The binder covers a cleft in bacterial dihydrofolate reductase, where helices and loops surround a partly hydrophobic lining and charged side chains dot the rim. It is a minibinder of 79 residues, built from three helices. Every structure and outcome here is computed, and none comes from a binding experiment.

Target sequence: MIPKLVAVVARSRNGVIGVDNGLPWRLSSDLKRYKARTWGKPMIMGRRTWESIGRPLPGRESVVVTRRHGYEAPGAHVATSLPESLAIARRLASEMGADEIIVAGGEEIYRALLPQTDRIELTEVALDIEGDARFPVLSPEDWEEIARETPPRGEKDDADVTYVTLRRRLKGEAK

Starting binder: NDRDRVKDPAARAELVAALNQFAVNSLRTLVNPDSSSDERSAAFTALGLIALIFADELGVEEDETYESFERMLEEVRRQ

Modelled complex:
């Protein structure tokens, strides 16, 4: 079985996935959802994201993409190309019994893997914010919304969120 | 108790110190006008994941972690 490649991402109304000069938004409900969505699955991430967290996430397997040959990431799996990252993640998914591989960012990795991404689990955050890191623009010709959920705002959340599931349309079969 | 993965006090202290240092480094990246968009995206993602590690391995609630991030950010901005 070939696992689906699924991007899991939160972005602002204006497309930002990284704030300038400030704290990230506080979305306690989204963090719990992120944990549930990613548990038991391989995750592909860029080297800078891996280095920023400094350790493996419990219950998940990390595949770190870098062009550096000989890069060591204790507790993670290193890939030096996108095809290699997908090959490693597919092997891990088989070993873990997972039906999905998670794309965990950052910006460069979301963009680079978008052509192979089957589904996007998007948290739309009801904020307009300043930031230069953006999720790739998604064409409605290529992406179909298949689910939408607007939960009540969590008491500790900074903003309302809407959970949206987007699926890649098959070429020539778009409605 | 599978949710309490780090119980040894010395191991807990080491993990807290490491996560706090990574959080401070990420906050410095976010406030630095010279950071690239990829660096800011990575730092933004990392802060969320650090909060997840605090919750999963240390049992620290997200509110407490974000209050700590706020104090760190104020300190980073003073420097």
């Amino acid at each position: 079985m070939i696992p689906k490649l699924v991007a899991v991402v939160a972005r602002s109304r204006n497309g930002v996935i990284g704030v300038d000069n400030g704290l990230p938004w506080r979305l306690s409900s989204d963090l719990k959802r992120y944990k549930a969505r990613t548990w038991g699955k391989p995750m592909i991430m860029g080297r800078r994201t891996w280095e920023s967290i400094g350790r493996p996430l419990p219950g998940r397997e990390s595949v770190v993409v870098t062009r550096r040959h000989g890069y060591e990431a204790p507790g993670a799996h290193v890939a030096t190309s996108l095809p290699e990252s997908l090959a490693i993640a597919r092997r891990l998914a088989s070993e873990m019994g997972a039906d999905e591989i998670i794309v965990a960012g950052g910006e460069e990795i979301y963009r680079a893997l978008l052509p192979q991404t089957d589904r996007i689990e998007l948290t739309e955050v009801a904020l307009d914010i300043e930031g230069d890191a953006r999720f790739p623009v998604l064409s409605p010709e290529d992406w179909e919304e298949i689910a939408r959920e607007t939960p009540p705002r969590g008491e500790k959340d900074d903003a309302d969120v809407t959970y949206v599931t987007l699926r890649r349309r098959l070429k020539g079969e778009a409605k | 108790n599978d949710r309490d993965r780090v119980k040894d006090p010395a191991a807990r202290a080491e993990l807290v110190a490491a996560l706090n240092q990574f959080a401070v480094n990420s906050l410095r990246t976010l406030v630095n006008p010279d950071s690239s968009s990829d660096e800011r995206s990575a730092a933004f993602t990392a802060l969320g994941l650090i909060a997840l590690i605090f919750a999963d391995e240390l049992g620290v609630e997200e509110d407490e972690t974000y209050e700590s991030f706020e104090r760190m950010l104020e300190e980073v901005r003073r420097q």

Each mutant is compared with the baseline, the best design so far.

## Glutamine at 49

Does the L49Q mutant hold onto the target as well as the starting binder? No, it is predicted to hold on less well. L49, in binder helix 2, rests against target Y34, I53 and L57. Glutamine hydrogen bonds to target R60 and the L31 backbone, but loses I53, and the pose shifts. The polar bonds apparently cannot replace hydrophobic packing, so leucine stays.

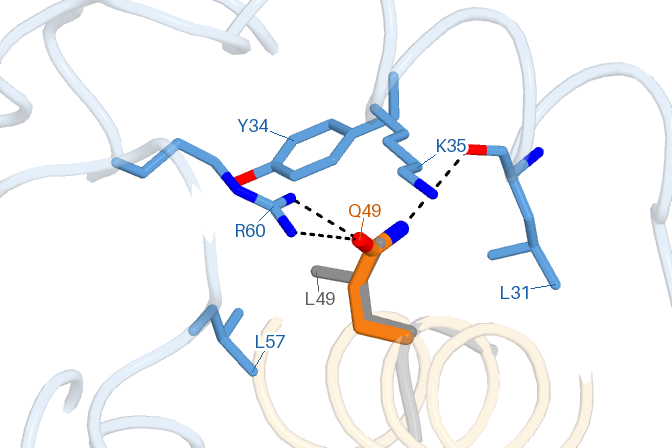
L49Q, with the old binder overlaid on the new pose: old side chain gray, new one orange, and target L31, Y34, K35, L57 and R60 blue. Each close-up shows one of several predicted models, with close polar atoms joined by dashes; the discussion ignores those that don't recur across predictions.

## Tyrosine at 5

Would R5Y be worth keeping? Not especially; predicted binding barely changes. Neither side chain at this binder loop position makes lasting contact with the target, and the baseline stands.

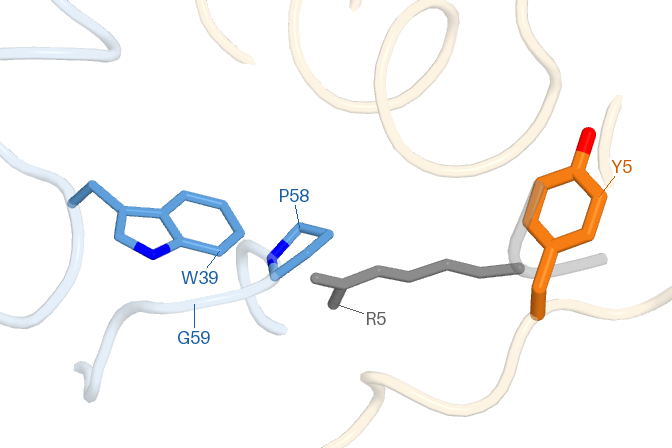
R5Y with target W39, P58 and G59.

## Histidine at 56

Does D56H help, hurt or make no difference? It hurts predicted binding badly and is dropped. In helix 2, D56 forms salt bridges with target K35 and R60. With histidine, the binder cannot be placed reliably, plausibly because that basic patch needs a negative partner.

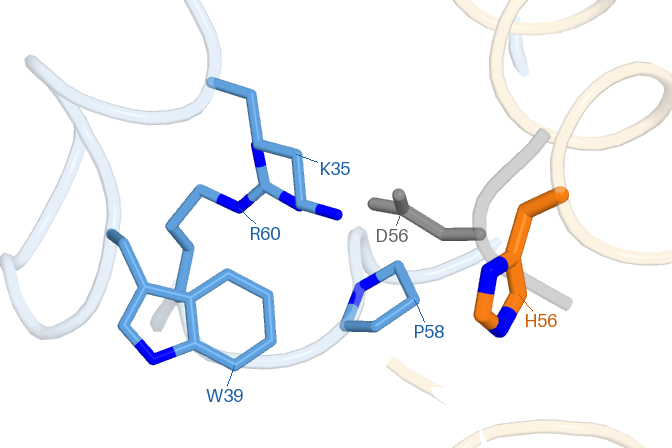
D56H laid onto the baseline pose, with target K35, W39, P58 and R60.

## Glutamate at 46

Does A46E preserve the binder's grip? No, the modelled grip weakens. The small helix 2 alanine sits against target S52. Glutamate reaches target I53 and pairs with R60, but the binder shifts and its L30 loses a backbone hydrogen bond to target N21. Space here seems limited, and alanine stays.

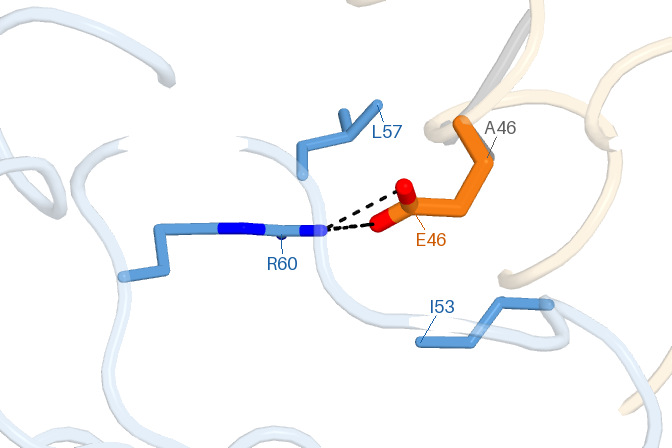
A46E with target I53, L57 and R60, the old binder overlaid on the new pose.

## Isoleucine at 62

Is E62I worth adopting? Yes, predicted binding improves greatly. In helix 3, glutamate touches target L31 and hydrogen bonds to S28. Isoleucine lies against both and adds target K32, while binder D63 takes over the bond to S28. A nonpolar side chain probably fits this stretch of helix better. The mutant becomes the baseline.

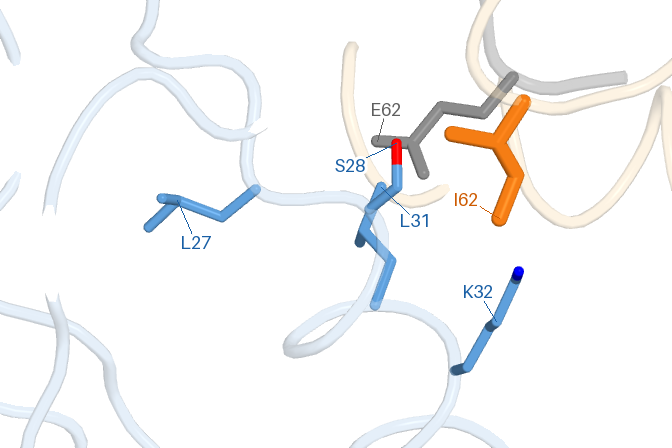
E62I with target L27, S28, L31 and K32.

## Tyrosine at 4

Is D4Y helpful, harmful or neutral? Helpful, by the prediction. The loop aspartate only grazes target W39, whereas tyrosine settles against W39, P58 and G59. Its broad ring likely extends the interface over this patch. D4Y joins E62I in the baseline.

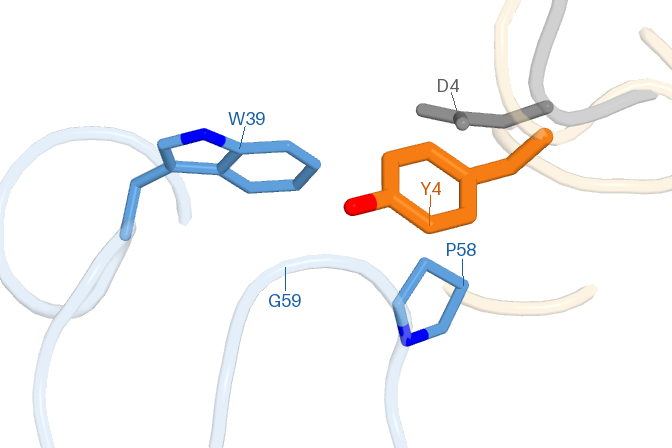
D4Y with target W39, P58 and G59.

## Tyrosine at 22

Does the F22Y mutant hold on as well as the baseline? Yes, just as well in the model. Either ring on helix 1 covers target S52, I53 and G54, so the hydroxyl appears to add little. The edit is not carried forward.

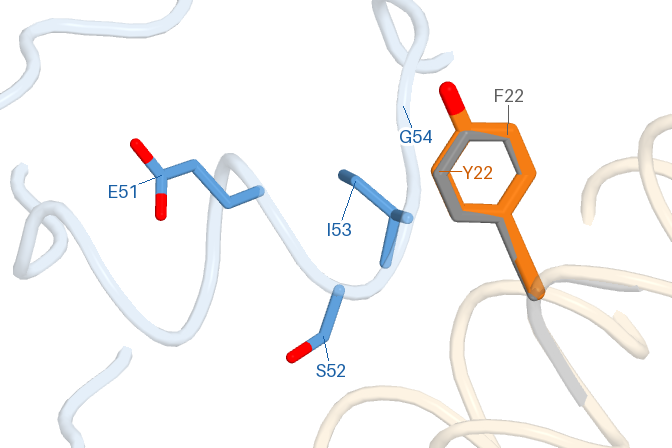
F22Y with target E51, S52, I53 and G54.

## Positions 44, 49 and 77

Would F44L/L49A/R77L be worth keeping? No, predicted binding declines sharply. In helix 2, leucine at 44 retains target G18 and V19 but gives up I17, P24 and W25, while alanine at 49 loses target Y34 and L57. In helix 3, leucine at 77 drops the hydrogen bond to the target's N21 backbone. Any of these losses could contribute.

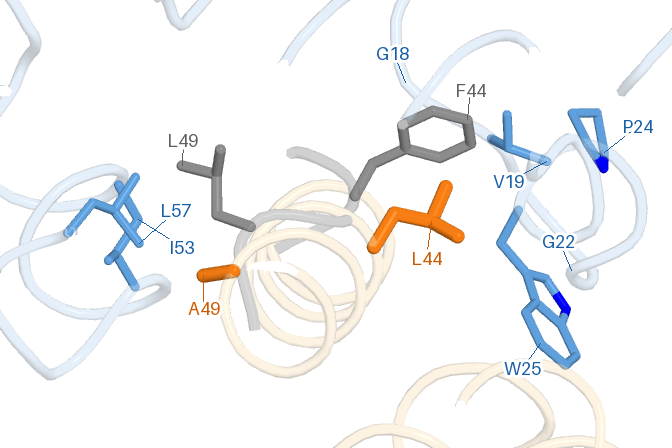
F44L/L49A with target G18, V19, G22, P24, W25, I53 and L57.

## Positions 22, 52 and 70

How does F22Y/L52R/E70K rate? It hurts predicted binding severely, leaving no trustworthy pose. In the baseline, binder L52 nestles against target L31 and K35, and binder E70 pairs with target R26. New positive charges near those basic residues are likelier culprits than F22Y, which is neutral alone, though their effects cannot be separated. None is kept.

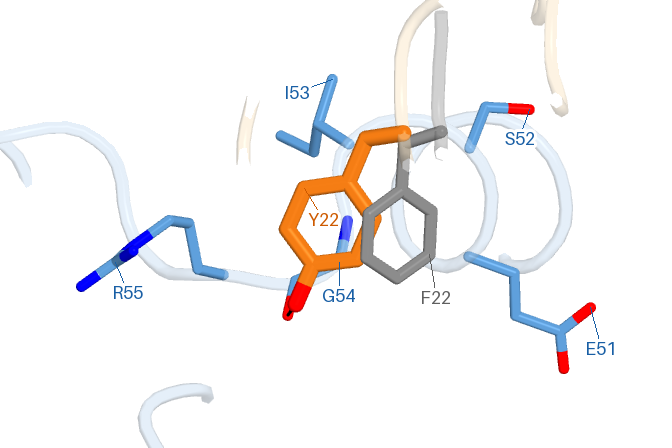
F22Y with target E51, S52, I53, G54 and R55.

## Phenylalanine at 15

Does L15F keep the binder's hold? No, the computed hold is weaker, so leucine stays. Both side chains touch target R55 from helix 1, but in the mutant binder Y4 loses target W39 and G59. The bulkier ring may disturb that loop contact.

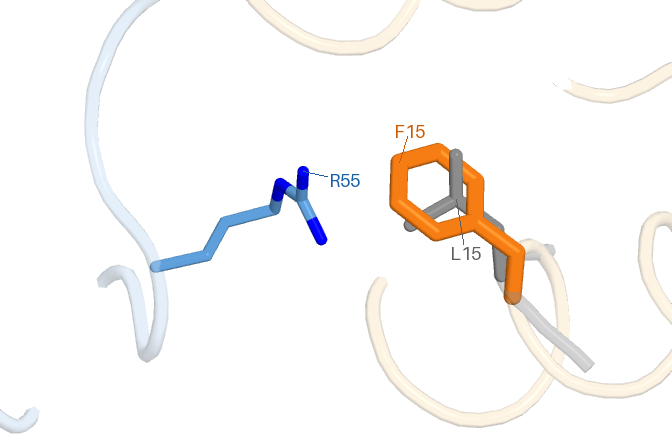
L15F with target R55.

## Isoleucine at 45

Would T45I earn its place? Yes, predicted binding improves, and it enters the baseline. Threonine, midway along helix 2, only brushes target T49 and A104. Isoleucine rests on target G105, suggesting that a larger nonpolar group fills this space better.

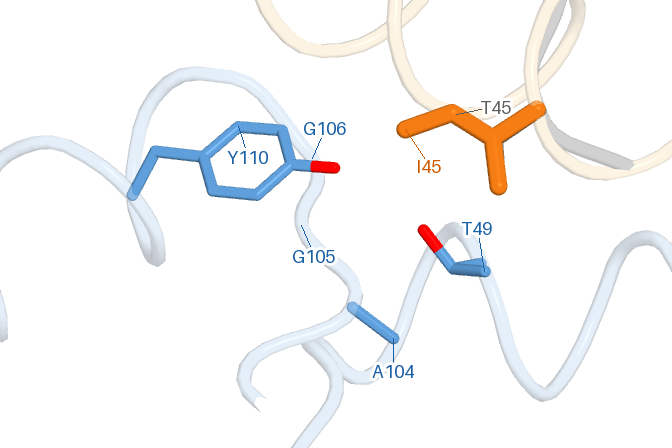
T45I with target T49, A104, G105, G106 and Y110.

## Histidine at 53

Does I53H help, hurt or change nothing? It hurts modelled binding greatly and is discarded. The binder's I53, in helix 2, fits against target R55 and L57. Histidine merely skims target P58, and binder R40 loses its salt bridge to target D20. A polar ring seems a poor match for this spot.

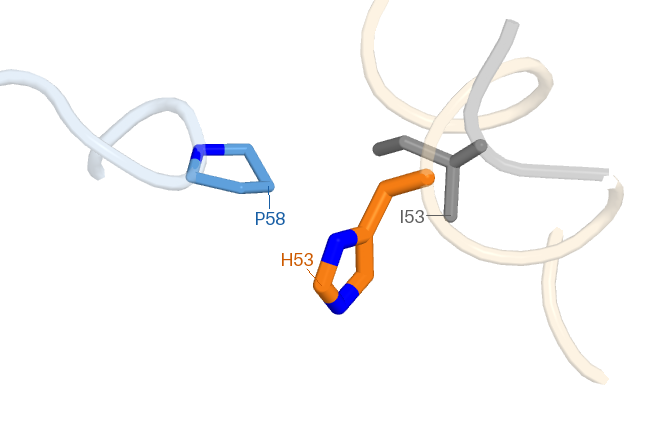
I53H with target P58, the old binder overlaid on the new pose.

## Phenylalanine at 15, alongside I45

With T45I in place, does the L15F mutant hold on as well as the baseline? No, its predicted hold is again weaker. Contact with target R55 persists, but binder Y4 now loses target W39 and P58, which again suggests an indirect cost. Leucine remains.

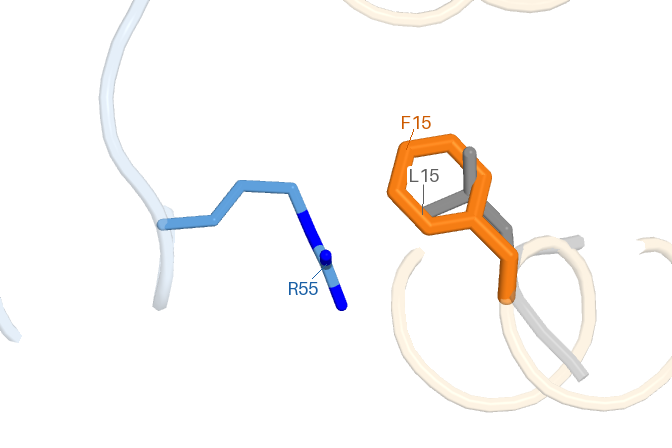
L15F beside target R55.

## Tyrosine at 22, alongside I45

Is F22Y worth keeping on this baseline? Not especially; computed binding hardly moves. Tyrosine covers the same target residues, S52 to G54. Binder E39 loses its salt bridge to target R48 at no evident cost, and the baseline is unchanged.

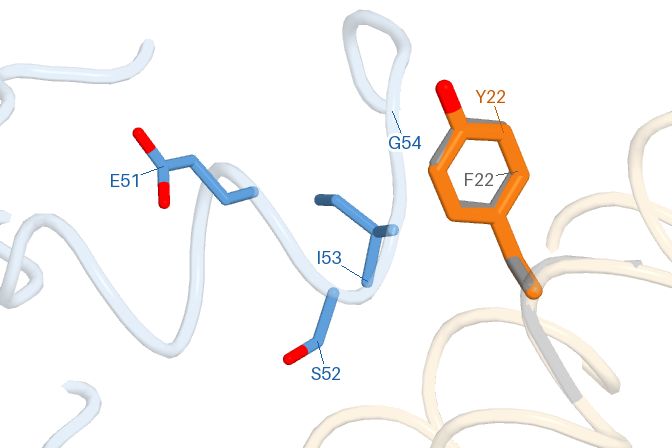
F22Y beside target E51, S52, I53 and G54.

## Positions 46, 49 and 77

Is A46M/L49F/R77A helpful, harmful or neutral? Very harmful to predicted binding, so it is set aside. Methionine adds target T49 and I53, phenylalanine trades target I53 for M43 and T49, and alanine loses the bond to target N21. Binder I53 also parts from target R55. Crowding along helix 2 is plausible, but no single edit can be blamed.

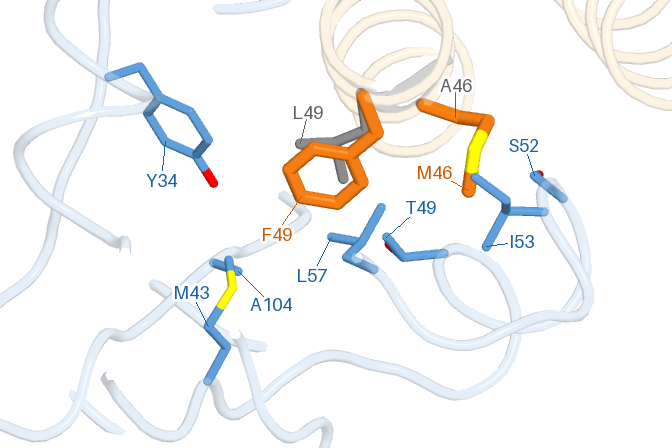
A46M/L49F with target Y34, M43, T49, S52, I53, L57 and A104.

## Aspartate at 39

Does the E39D mutant hold on as well as before? Yes, about equally well in the prediction. The shorter acid, near the start of helix 2, loses packing against target R48 but keeps the salt bridge, which may be enough. The baseline retains glutamate.

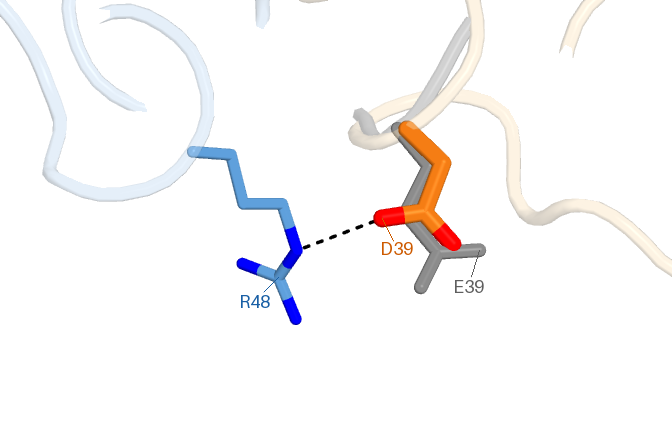
E39D with target R48.

## Positions 22, 38 and 56

Would F22K/D38E/D56E be worth adopting? Yes, predicted binding improves, and this mutant becomes the baseline. Lysine keeps target S52 and I53, leaves G54 and hydrogen bonds to the E51 backbone. Binder E38 still bonds to the backbone of target E107 and E108, near their like charges, but lacks the R48 salt bridge. Binder E56 keeps its bridge to target R60, while the one to K35 gives way to packing. These mixed changes do not clearly explain the gain, which belongs to the edits together.

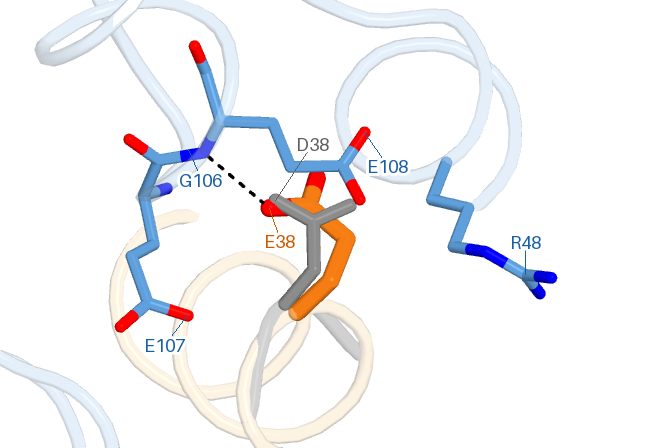
D38E with target R48, G106, E107 and E108.

## What this target wants

The best design carries D4Y/F22K/D38E/T45I/D56E/E62I. It is predicted to bind far better than the start, with a confidently modelled interface.

Final binder: NDRYRVKDPAARAELVAALNQKAVNSLRTLVNPDSSSEERSAAFIALGLIALIFAEELGVEIDETYESFERMLEEVRRQ

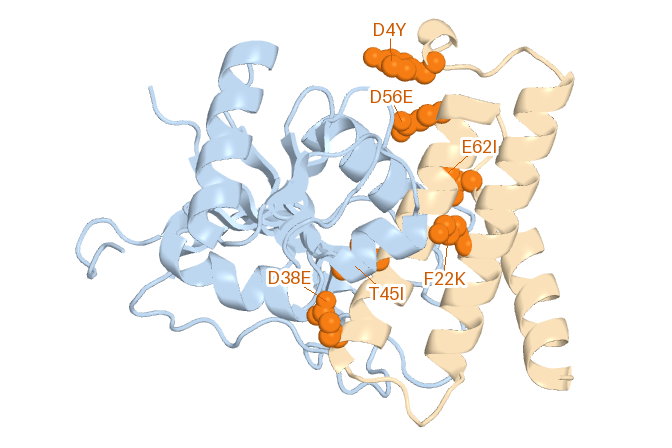
The final complex, with the target pale blue, the binder pale orange and side chains that differ from the start as orange spheres.

The predictions favor a hydrophobic face on binder helix 2: L49 and I53 beside target L57, a small alanine at 46 and, on evidence from combined edits only, F44 and L52. Isoleucine is preferred to threonine at 45, although its contact with target G105 does not persist in the final model. Farther out, they favor nonpolar I62 against target S28, L31 and K32, and aromatic Y4 against target W39 and P58.

At the rim, they favor an acid at binder position 56 facing target R60. Position 39 accepts either acid, and position 22 accepts either tested ring, or lysine in company with E38 and E56. The changes to avoid are polar replacements at binder positions 49 and 53, extra bulk at 15 and 46, loss of the negative charge at 56 and, probably, positive charges facing target K35 and R26.